Client: This site on the bacterial twitching motility protein PilT mixes aromatic and aliphatic side chains with charges of both signs. How does a minibinder cover the greasy parts while satisfying the polar ones?

The target: MTVDFVDANILLYAYDVAAGEKHEVASALVDRLWRERRGAFSVQVLQEFYVSATRKIAKTMGPDVAVDTLKNLVRWRVHSPLPDDVIAAATLSSRHRLSFWDAMIVRSAAELRCDTLWTEELNDGQVIEGVRVANPFAHT

The starting binder: SEDEEFIERQAKRFAKAIGKDPDKKKHVDKFKKAVAKMLEKLSPFQLDVILQAFLQQQAGKSQEKFLKNFDELEKLVLEGKTVKELKKWVKEN

Computed backbone of the complex, before any changes:
């Protein structure tokens, strides 16, 4: 069984019906991972999702709707970073020239032993800490 | 079961949206039955997306309009409309 890590932007597109083709691609991916029970996040992804869904997208969610959405999402595999993960992410950030927050995401995916990290932000196809980065929009 | 928890959460969310106490069975039973039926046609994720878009679109509308539109949404799902068609209808209504 393979496990795929999904970053906050992909989740946002999956819930943002106004995001056009990116919504359709992200929603199909998230639906497949949900049905196959192969999806994963971290606490950071859930935090970023909440802030963006309630404040930044064109048609924001009300806070109660966003909380109910989070209640569904926490049923996935969710990495809860420990203090040592912060230290490891700082090293990763320097070594791979990632933002610290991107390094935290990669670290969480690696700690869950994910095969794939789905994200728009990193280089499609690169392997970091044994995790393959994939941009679901790379061929749209 | 996971479906039962999903159904209960959605039904309570919709009871709250029309200003009803979500802990009273009489306020949630309509929504529980509807959500359970819609899961025969849609995955939990697909339905969650559609129901959230619906709630977002109904914000500020009267309870009467909310319930009329909810009944129409349920009808369209049960008729087998595609996810794309349902999203379009929600955006327009």
């Amino acid at each position: 069984m393979t496990v795929d890590f999904v970053d906050a932007n992909i989740l946002l597109y999956a819930y943002d019906v106004a995001a056009g083709e990116k919504h359709e691609v992200a929603s199909a991916l998230v639906d497949r991972l949900w049905r196959e029970r192969r999806g994963a996040f971290s606490v950071q992804v859930l935090q970023e999702f909440y802030v963006s869904a309630t404040r930044k997208i064109a048609k924001t969610m009300g806070p109660d709707v966003a909380v109910d959405t989070l209640k569904n999402l926490v049923r996935w595999r969710v990495h809860s970073p420990l203090p040592d993960d912060v230290i490891a992410a700082a090293t990763l950030s320097s070594r791979h020239r990632l933002s610290f927050w991107d390094a935290m995401i990669v670290r969480s995916a690696a700690e869950l032993r994910c095969d794939t990290l789905w994200t728009e932000e990193l280089n499609d196809g690169q392997v970091i800490e044994g995790v393959r980065v994939a941009n679901p929009f790379a061929h749209t | 079961s996971e479906d039962e928890e999903f159904i209960e959460r959605q039904a309570k969310r919709f009871a709250k949206a029309i200003g009803k106490d979500p802990d009273k069975k009489k306020h949630v039973d309509k929504f529980k039955k509807a959500v359970a039926k819609m899961l025969e046609k849609l995955s939990p994720f697909q339905l969650d997306v559609i129901l959230q878009a619906f709630l977002q679109q109904q914000a500020g509308k009267s309870q009467e309009k909310f319930l009329k539109n909810f009944d129409e949404l349920e009808k369209l799902v049960l008729e087998g409309k595609t996810v794309k068609e349902l999203k379009k209808w929600v955006k327009e209504n």

Consultant: We can compare substitutions step by step against the parent sequence, meaning the best design so far. All structures and binding outcomes here are computed rather than measured.

Client: Should I worry that R13L might hurt binding?

Consultant: No, it is predicted to enhance it. In binder helix 1, arginine forms a salt bridge with target D68. Leucine instead lies against target D64, V65 and D68, while binder R9 takes over the bridge and Q10 adds a hydrogen bond to D68. The gain plausibly comes from wider packing with the charge still paired. L13 is carried forward.

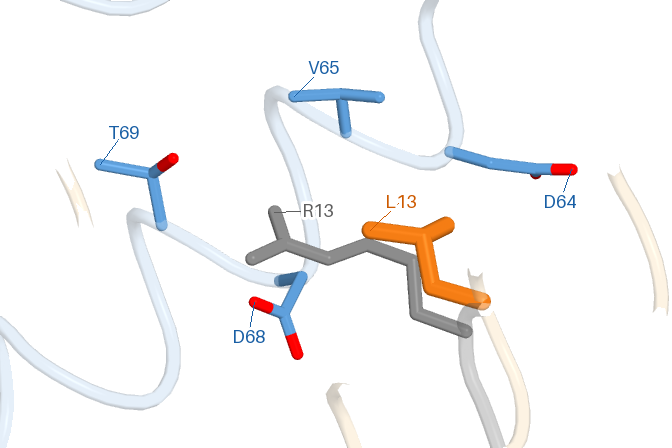
R13L, with the old side chain gray, the new one orange, and target D64, V65, D68 and T69 blue. Throughout, dashed lines are the polar contacts of just the one model drawn; some don't hold up in repeat predictions, and the text doesn't count them.

Client: Might the K37L variant bind more poorly?

Consultant: No, predicted binding is similar. Neither side chain at this helix 2 position keeps a steady contact with the target. K37 stays.

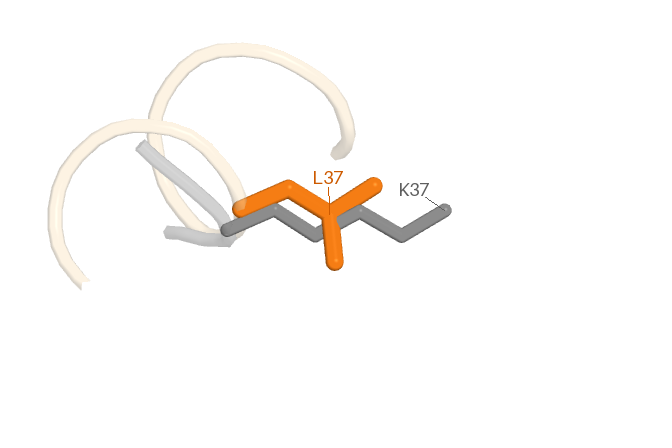
K37L, with no target residue near enough to draw.

Client: Evaluate the effect of F45I on affinity.

Consultant: Predicted affinity falls sharply. The phenylalanine, in helix 3, nestles among target A14, Y15, S27, V30, D31 and W34. The isoleucine variant cannot be placed reliably, so its contacts are unknown, but a shorter, branched side chain probably cannot fill the ring's space. F45 stays.

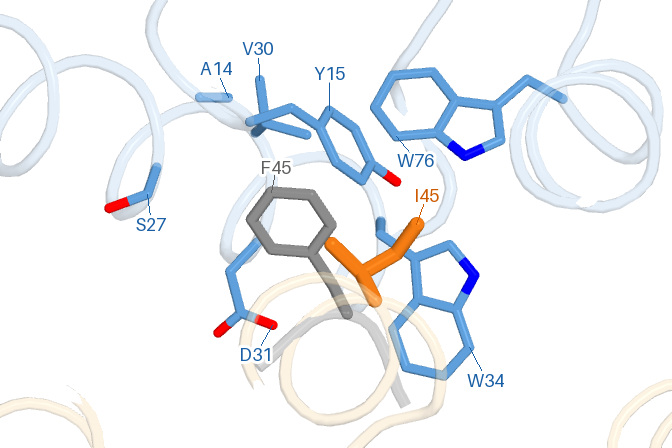
F45I amid target A14, Y15, S27, V30, D31 and W34.

Client: Could you help me understand how Q10H affects recognition?

Consultant: Modelled recognition is essentially the same. Glutamine in helix 1 hydrogen-bonds to target D68, whereas histidine only grazes D68 and N72. That bond seems dispensable, though the parent sequence keeps Q10.

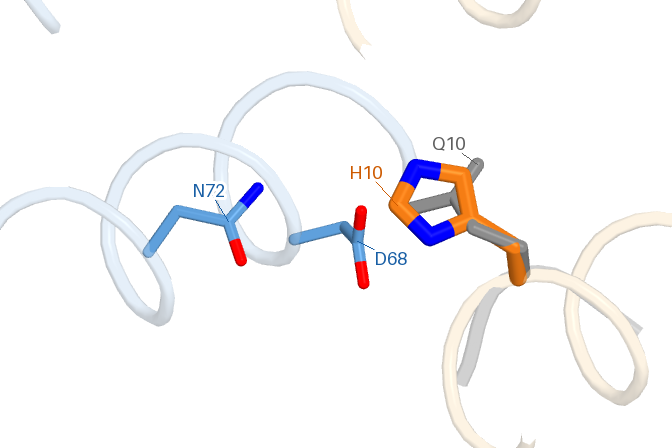
Q10H beside target D68 and N72.

Client: Does Q46Y make this a better binder?

Consultant: Yes, according to the prediction. Glutamine in helix 3 rests against target D31, and tyrosine reaches S27 as well. Its broad ring probably covers more of that target helix, outweighing a lost contact between binder K91 and target V17. Y46 is carried forward.

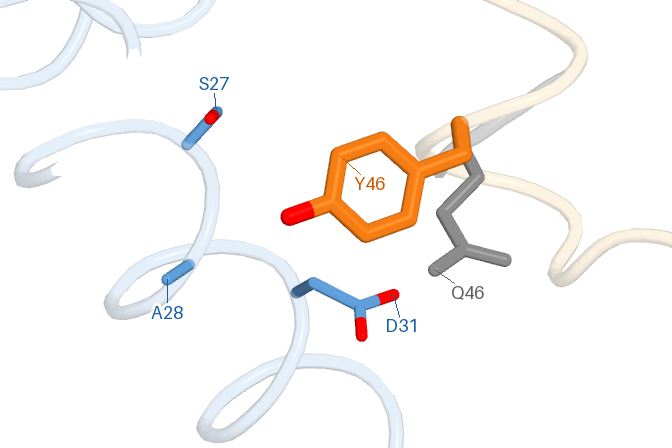
Q46Y with target S27, A28 and D31.

Client: What's Q56E likely to do to binding?

Consultant: It is expected to diminish it. Both side chains, in helix 3, lean on target K59, so the contacts don't explain the loss. Glutamate gains no salt bridge with that lysine and may pay more to shed its water. Q56 stays.

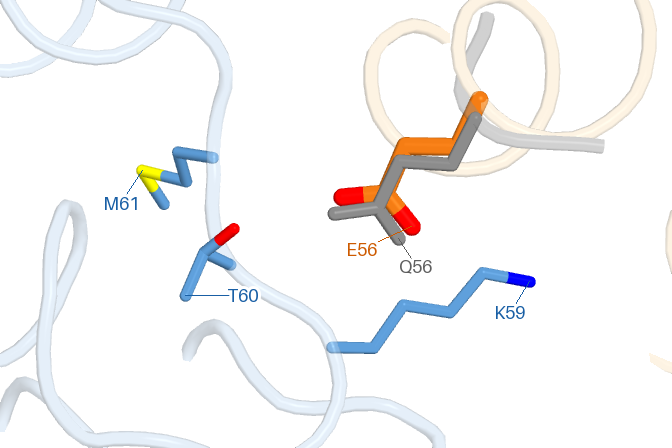
Q56E near target K59, T60 and M61.

Client: I'm worried F45L might wreck binding. Should I be?

Consultant: Yes, binding is predicted to worsen greatly. Leucine retains the ring's other target neighbours but loses A14. With isoleucine also faring badly, hydrophobicity alone seems insufficient: this pocket apparently suits a large, flat aromatic group. F45 stays.

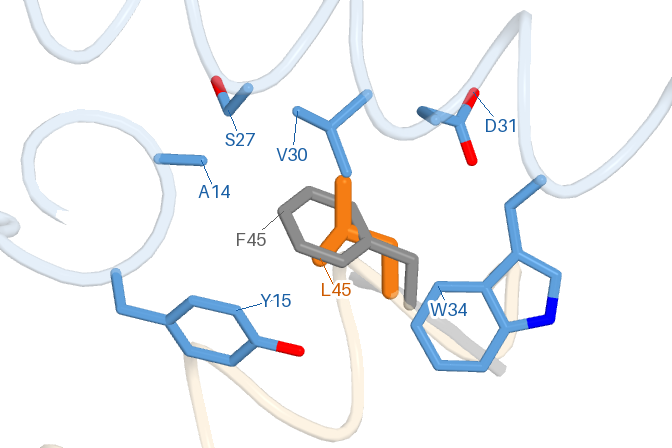
F45L amid target A14, Y15, S27, V30, D31 and W34.

Client: Might Q52Y be expected to weaken binding?

Consultant: Yes, poorer binding is expected. Glutamine in helix 3 touches target Y15 and V65 and hydrogen-bonds to T69. Tyrosine trades that bond for contact with M61. Its ring may be too bulky to settle well among these residues, so Q52 stays.

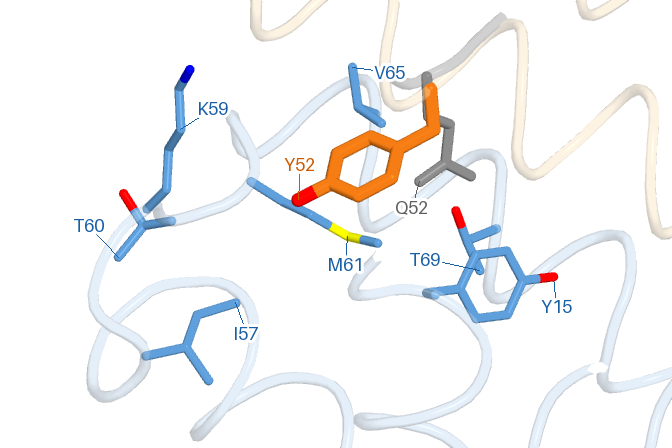
Q52Y with target residues including Y15, M61, V65 and T69.

Client: Assess what Q10R does to affinity.

Consultant: There is no discernible effect on computed affinity. Arginine replaces the hydrogen bond to target D68 with packing and a salt bridge, while binder Q52 gains target M61 but loses Y15 and T69. These shifts may cancel, and D68 already has binder R9 as a partner. Q10 stays.

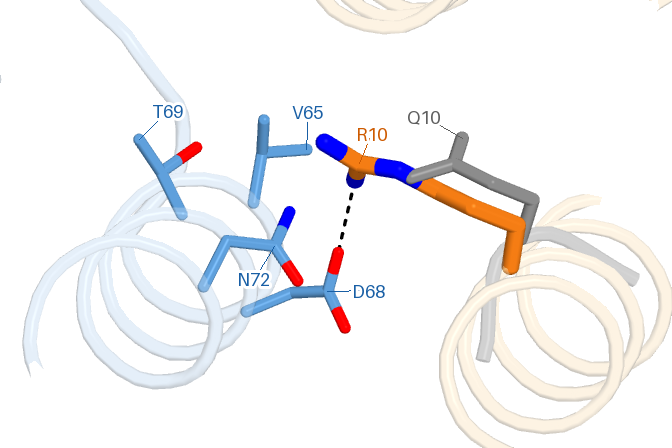
Q10R near target V65, D68, T69 and N72.

Client: I wonder how E5D affects recognition of the target.

Consultant: Predicted recognition improves. Both acids, in helix 1, form a salt bridge with target R75, but with aspartate, binder R9 gains a hydrogen bond to the backbone of target D68. The shorter side chain may let the helix sit more snugly. D5 is carried forward.

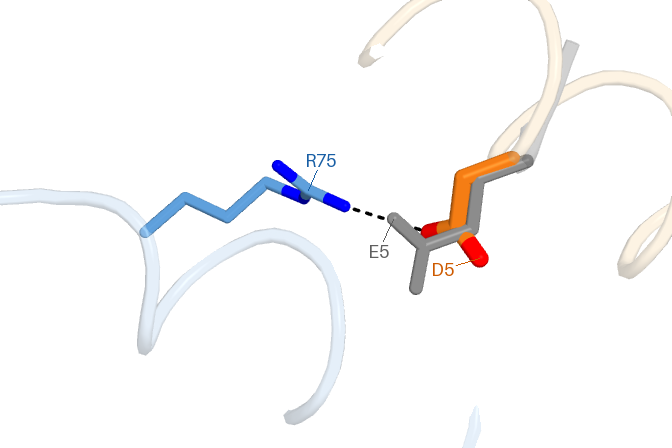
E5D beside target R75.

Client: Does P44L improve the binder?

Consultant: Yes, it is predicted to. Proline and leucine both meet target W34 from the start of helix 3, and binder E2 now hydrogen-bonds to that tryptophan. The larger, more flexible leucine may fit the indole ring better. L44 joins the parent sequence.

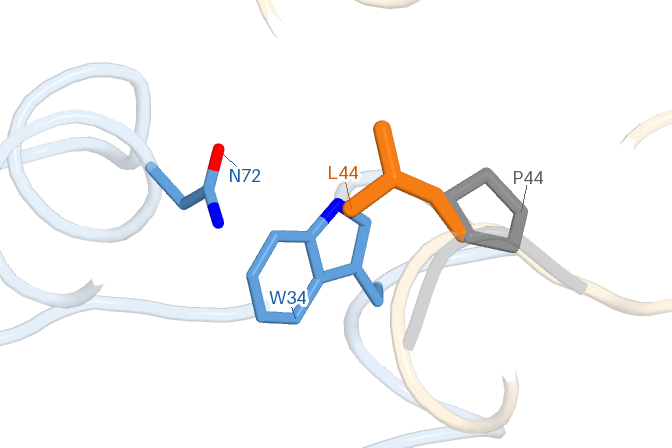
P44L with target W34 and N72.

Client: What's K87E likely to do?

Consultant: Likely nothing to predicted binding. Lysine in helix 5 hydrogen-bonds to target H23 and pairs with E24. Glutamate keeps the hydrogen bond and lies against V17 and H23, while binder K84 takes over the E24 salt bridge, which may explain why the charge reversal is tolerated. The parent sequence is unchanged.

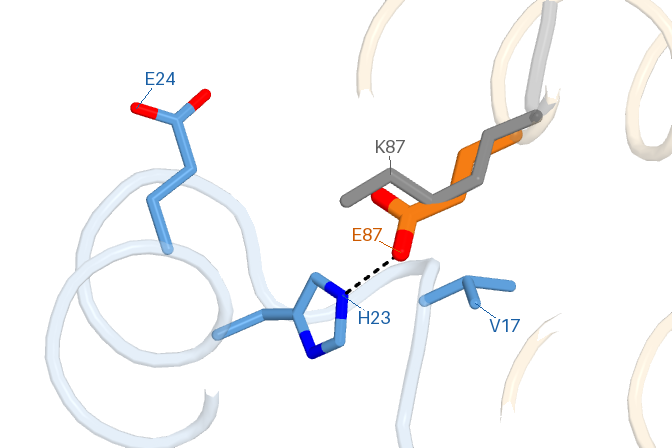
K87E near target V17, H23 and E24.

Client: Should I be concerned about making Q52V and K87E together?

Consultant: No, the pair is predicted to enhance binding. Valine gives up the hydrogen bond to target T69 and sits against Y15, M61 and V65, while binder L55 gains contact with V65. E87 again trades target E24 for packing against V17 and H23.

Since K87E alone changes little, the gain probably comes from valine, though it may depend on the pairing. Tyrosine at 52 touches the same residues yet fares worse, suggesting that this hydrophobic patch prefers something compact. Both substitutions are carried forward.

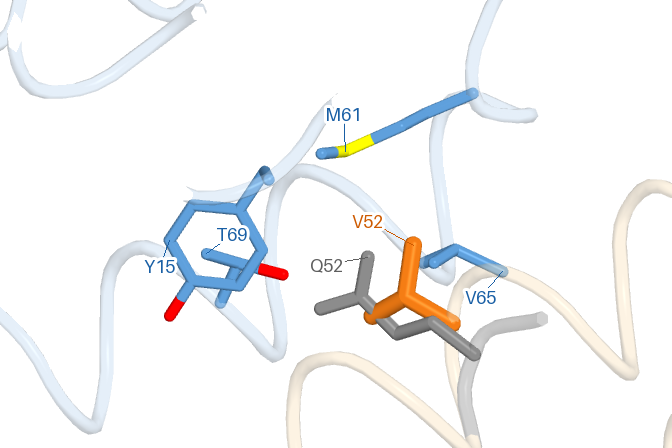
Q52V with target Y15, M61, V65 and T69.

Client: Might the D48P variant bind less well?

Consultant: Yes, far poorer binding is expected. Aspartate in helix 3 hydrogen-bonds to target Y15 and N72, despite lying near the like charge of D68. Proline makes neither bond and only brushes N72, while binder V52 loses target Y15 and binder L55 loses target V65. Lacking a backbone NH, proline may also distort the helix, and this step cannot separate the two effects. D48 stays.

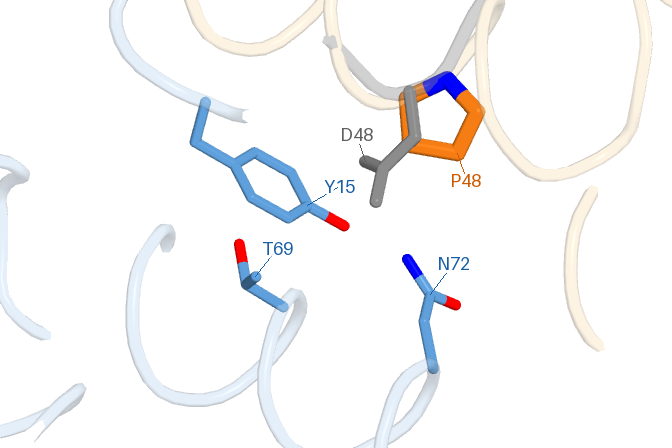
D48P beside target Y15, T69 and N72.

Client: Evaluate K91L for its effect on affinity.

Consultant: Predicted affinity is about the same. Lysine in helix 5 touches target V17 and hydrogen-bonds to its backbone. Leucine loses the bond but contacts both V17 and A18, perhaps an even trade. K91 stays.

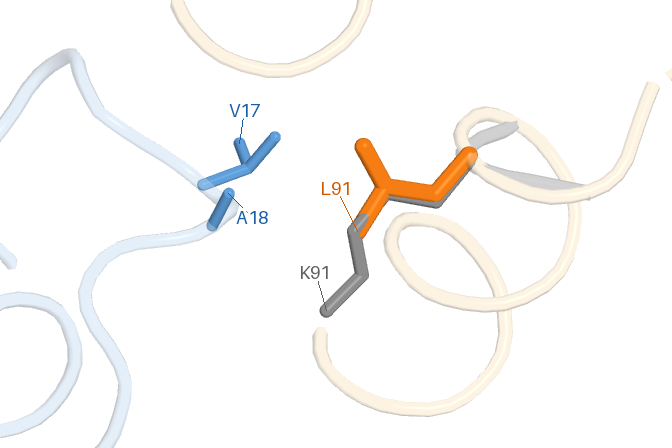
K91L near target V17 and A18.

Client: Can you explain how K91R affects recognition?

Consultant: Modelled recognition looks unchanged. Arginine preserves lysine's charge and its interactions with target V17, and adds contact with A18 to no evident benefit. K91 stays.

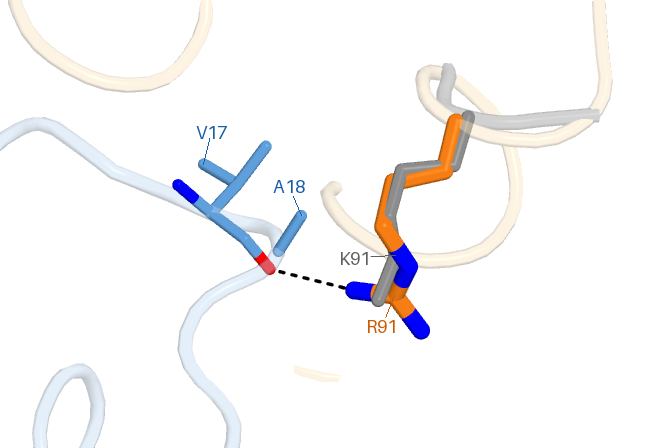
K91R beside target V17 and A18.

Client: Does K91H make a better binder?

Consultant: No, it is predicted to be no different. Histidine loses the hold on target V17 and has no lasting contact elsewhere, suggesting that this position contributes little. K91 stays.

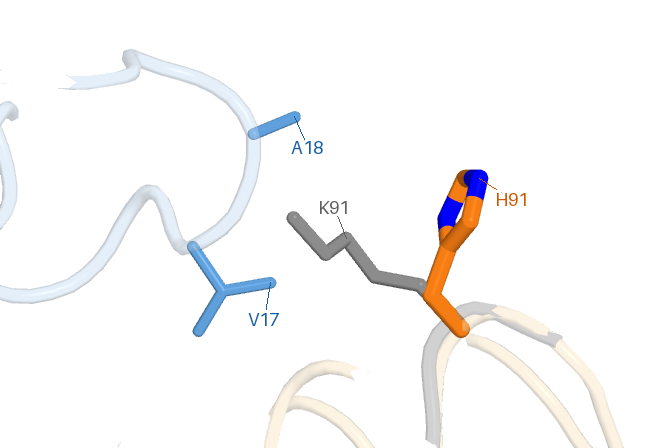
K91H with target V17 and A18.

Client: Which design comes out best overall?

Consultant: The one carrying E5D, R13L, P44L, Q46Y, Q52V and K87E. It has a confidently modelled interface and is predicted to bind far better than the start.

Its sequence: SEDEDFIERQAKLFAKAIGKDPDKKKHVDKFKKAVAKMLEKLSLFYLDVILVAFLQQQAGKSQEKFLKNFDELEKLVLEGKTVKELEKWVKEN

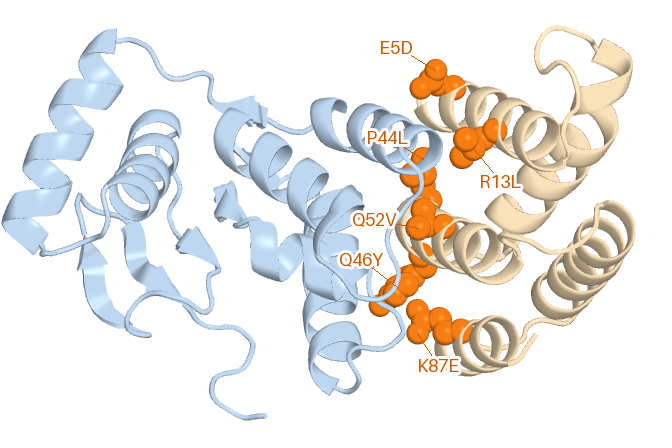
The final complex, with the target pale blue, the binder pale orange, and side chains that differ from the start as orange spheres.

Client: So what does this target want from a binder?

Consultant: The predictions favor an interface built on binder helix 3: phenylalanine at 45, between target Y15 and W34, and aspartate at 48, bonding to target Y15 and N72. Around these they favor leucine at 44, tyrosine at 46 and a compact valine at 52, seen only alongside E87. In helix 1, they favor leucine at 13 against target V65 and a short acid at 5, with binder R9 pairing with target D68.

Binder positions 10, 37, 87 and 91 tolerate the substitutions tried, so an extra contact is no guarantee of improvement. The predictions argue against aliphatic replacements at 45, proline at 48, a bulky ring at 52 and glutamate at 56.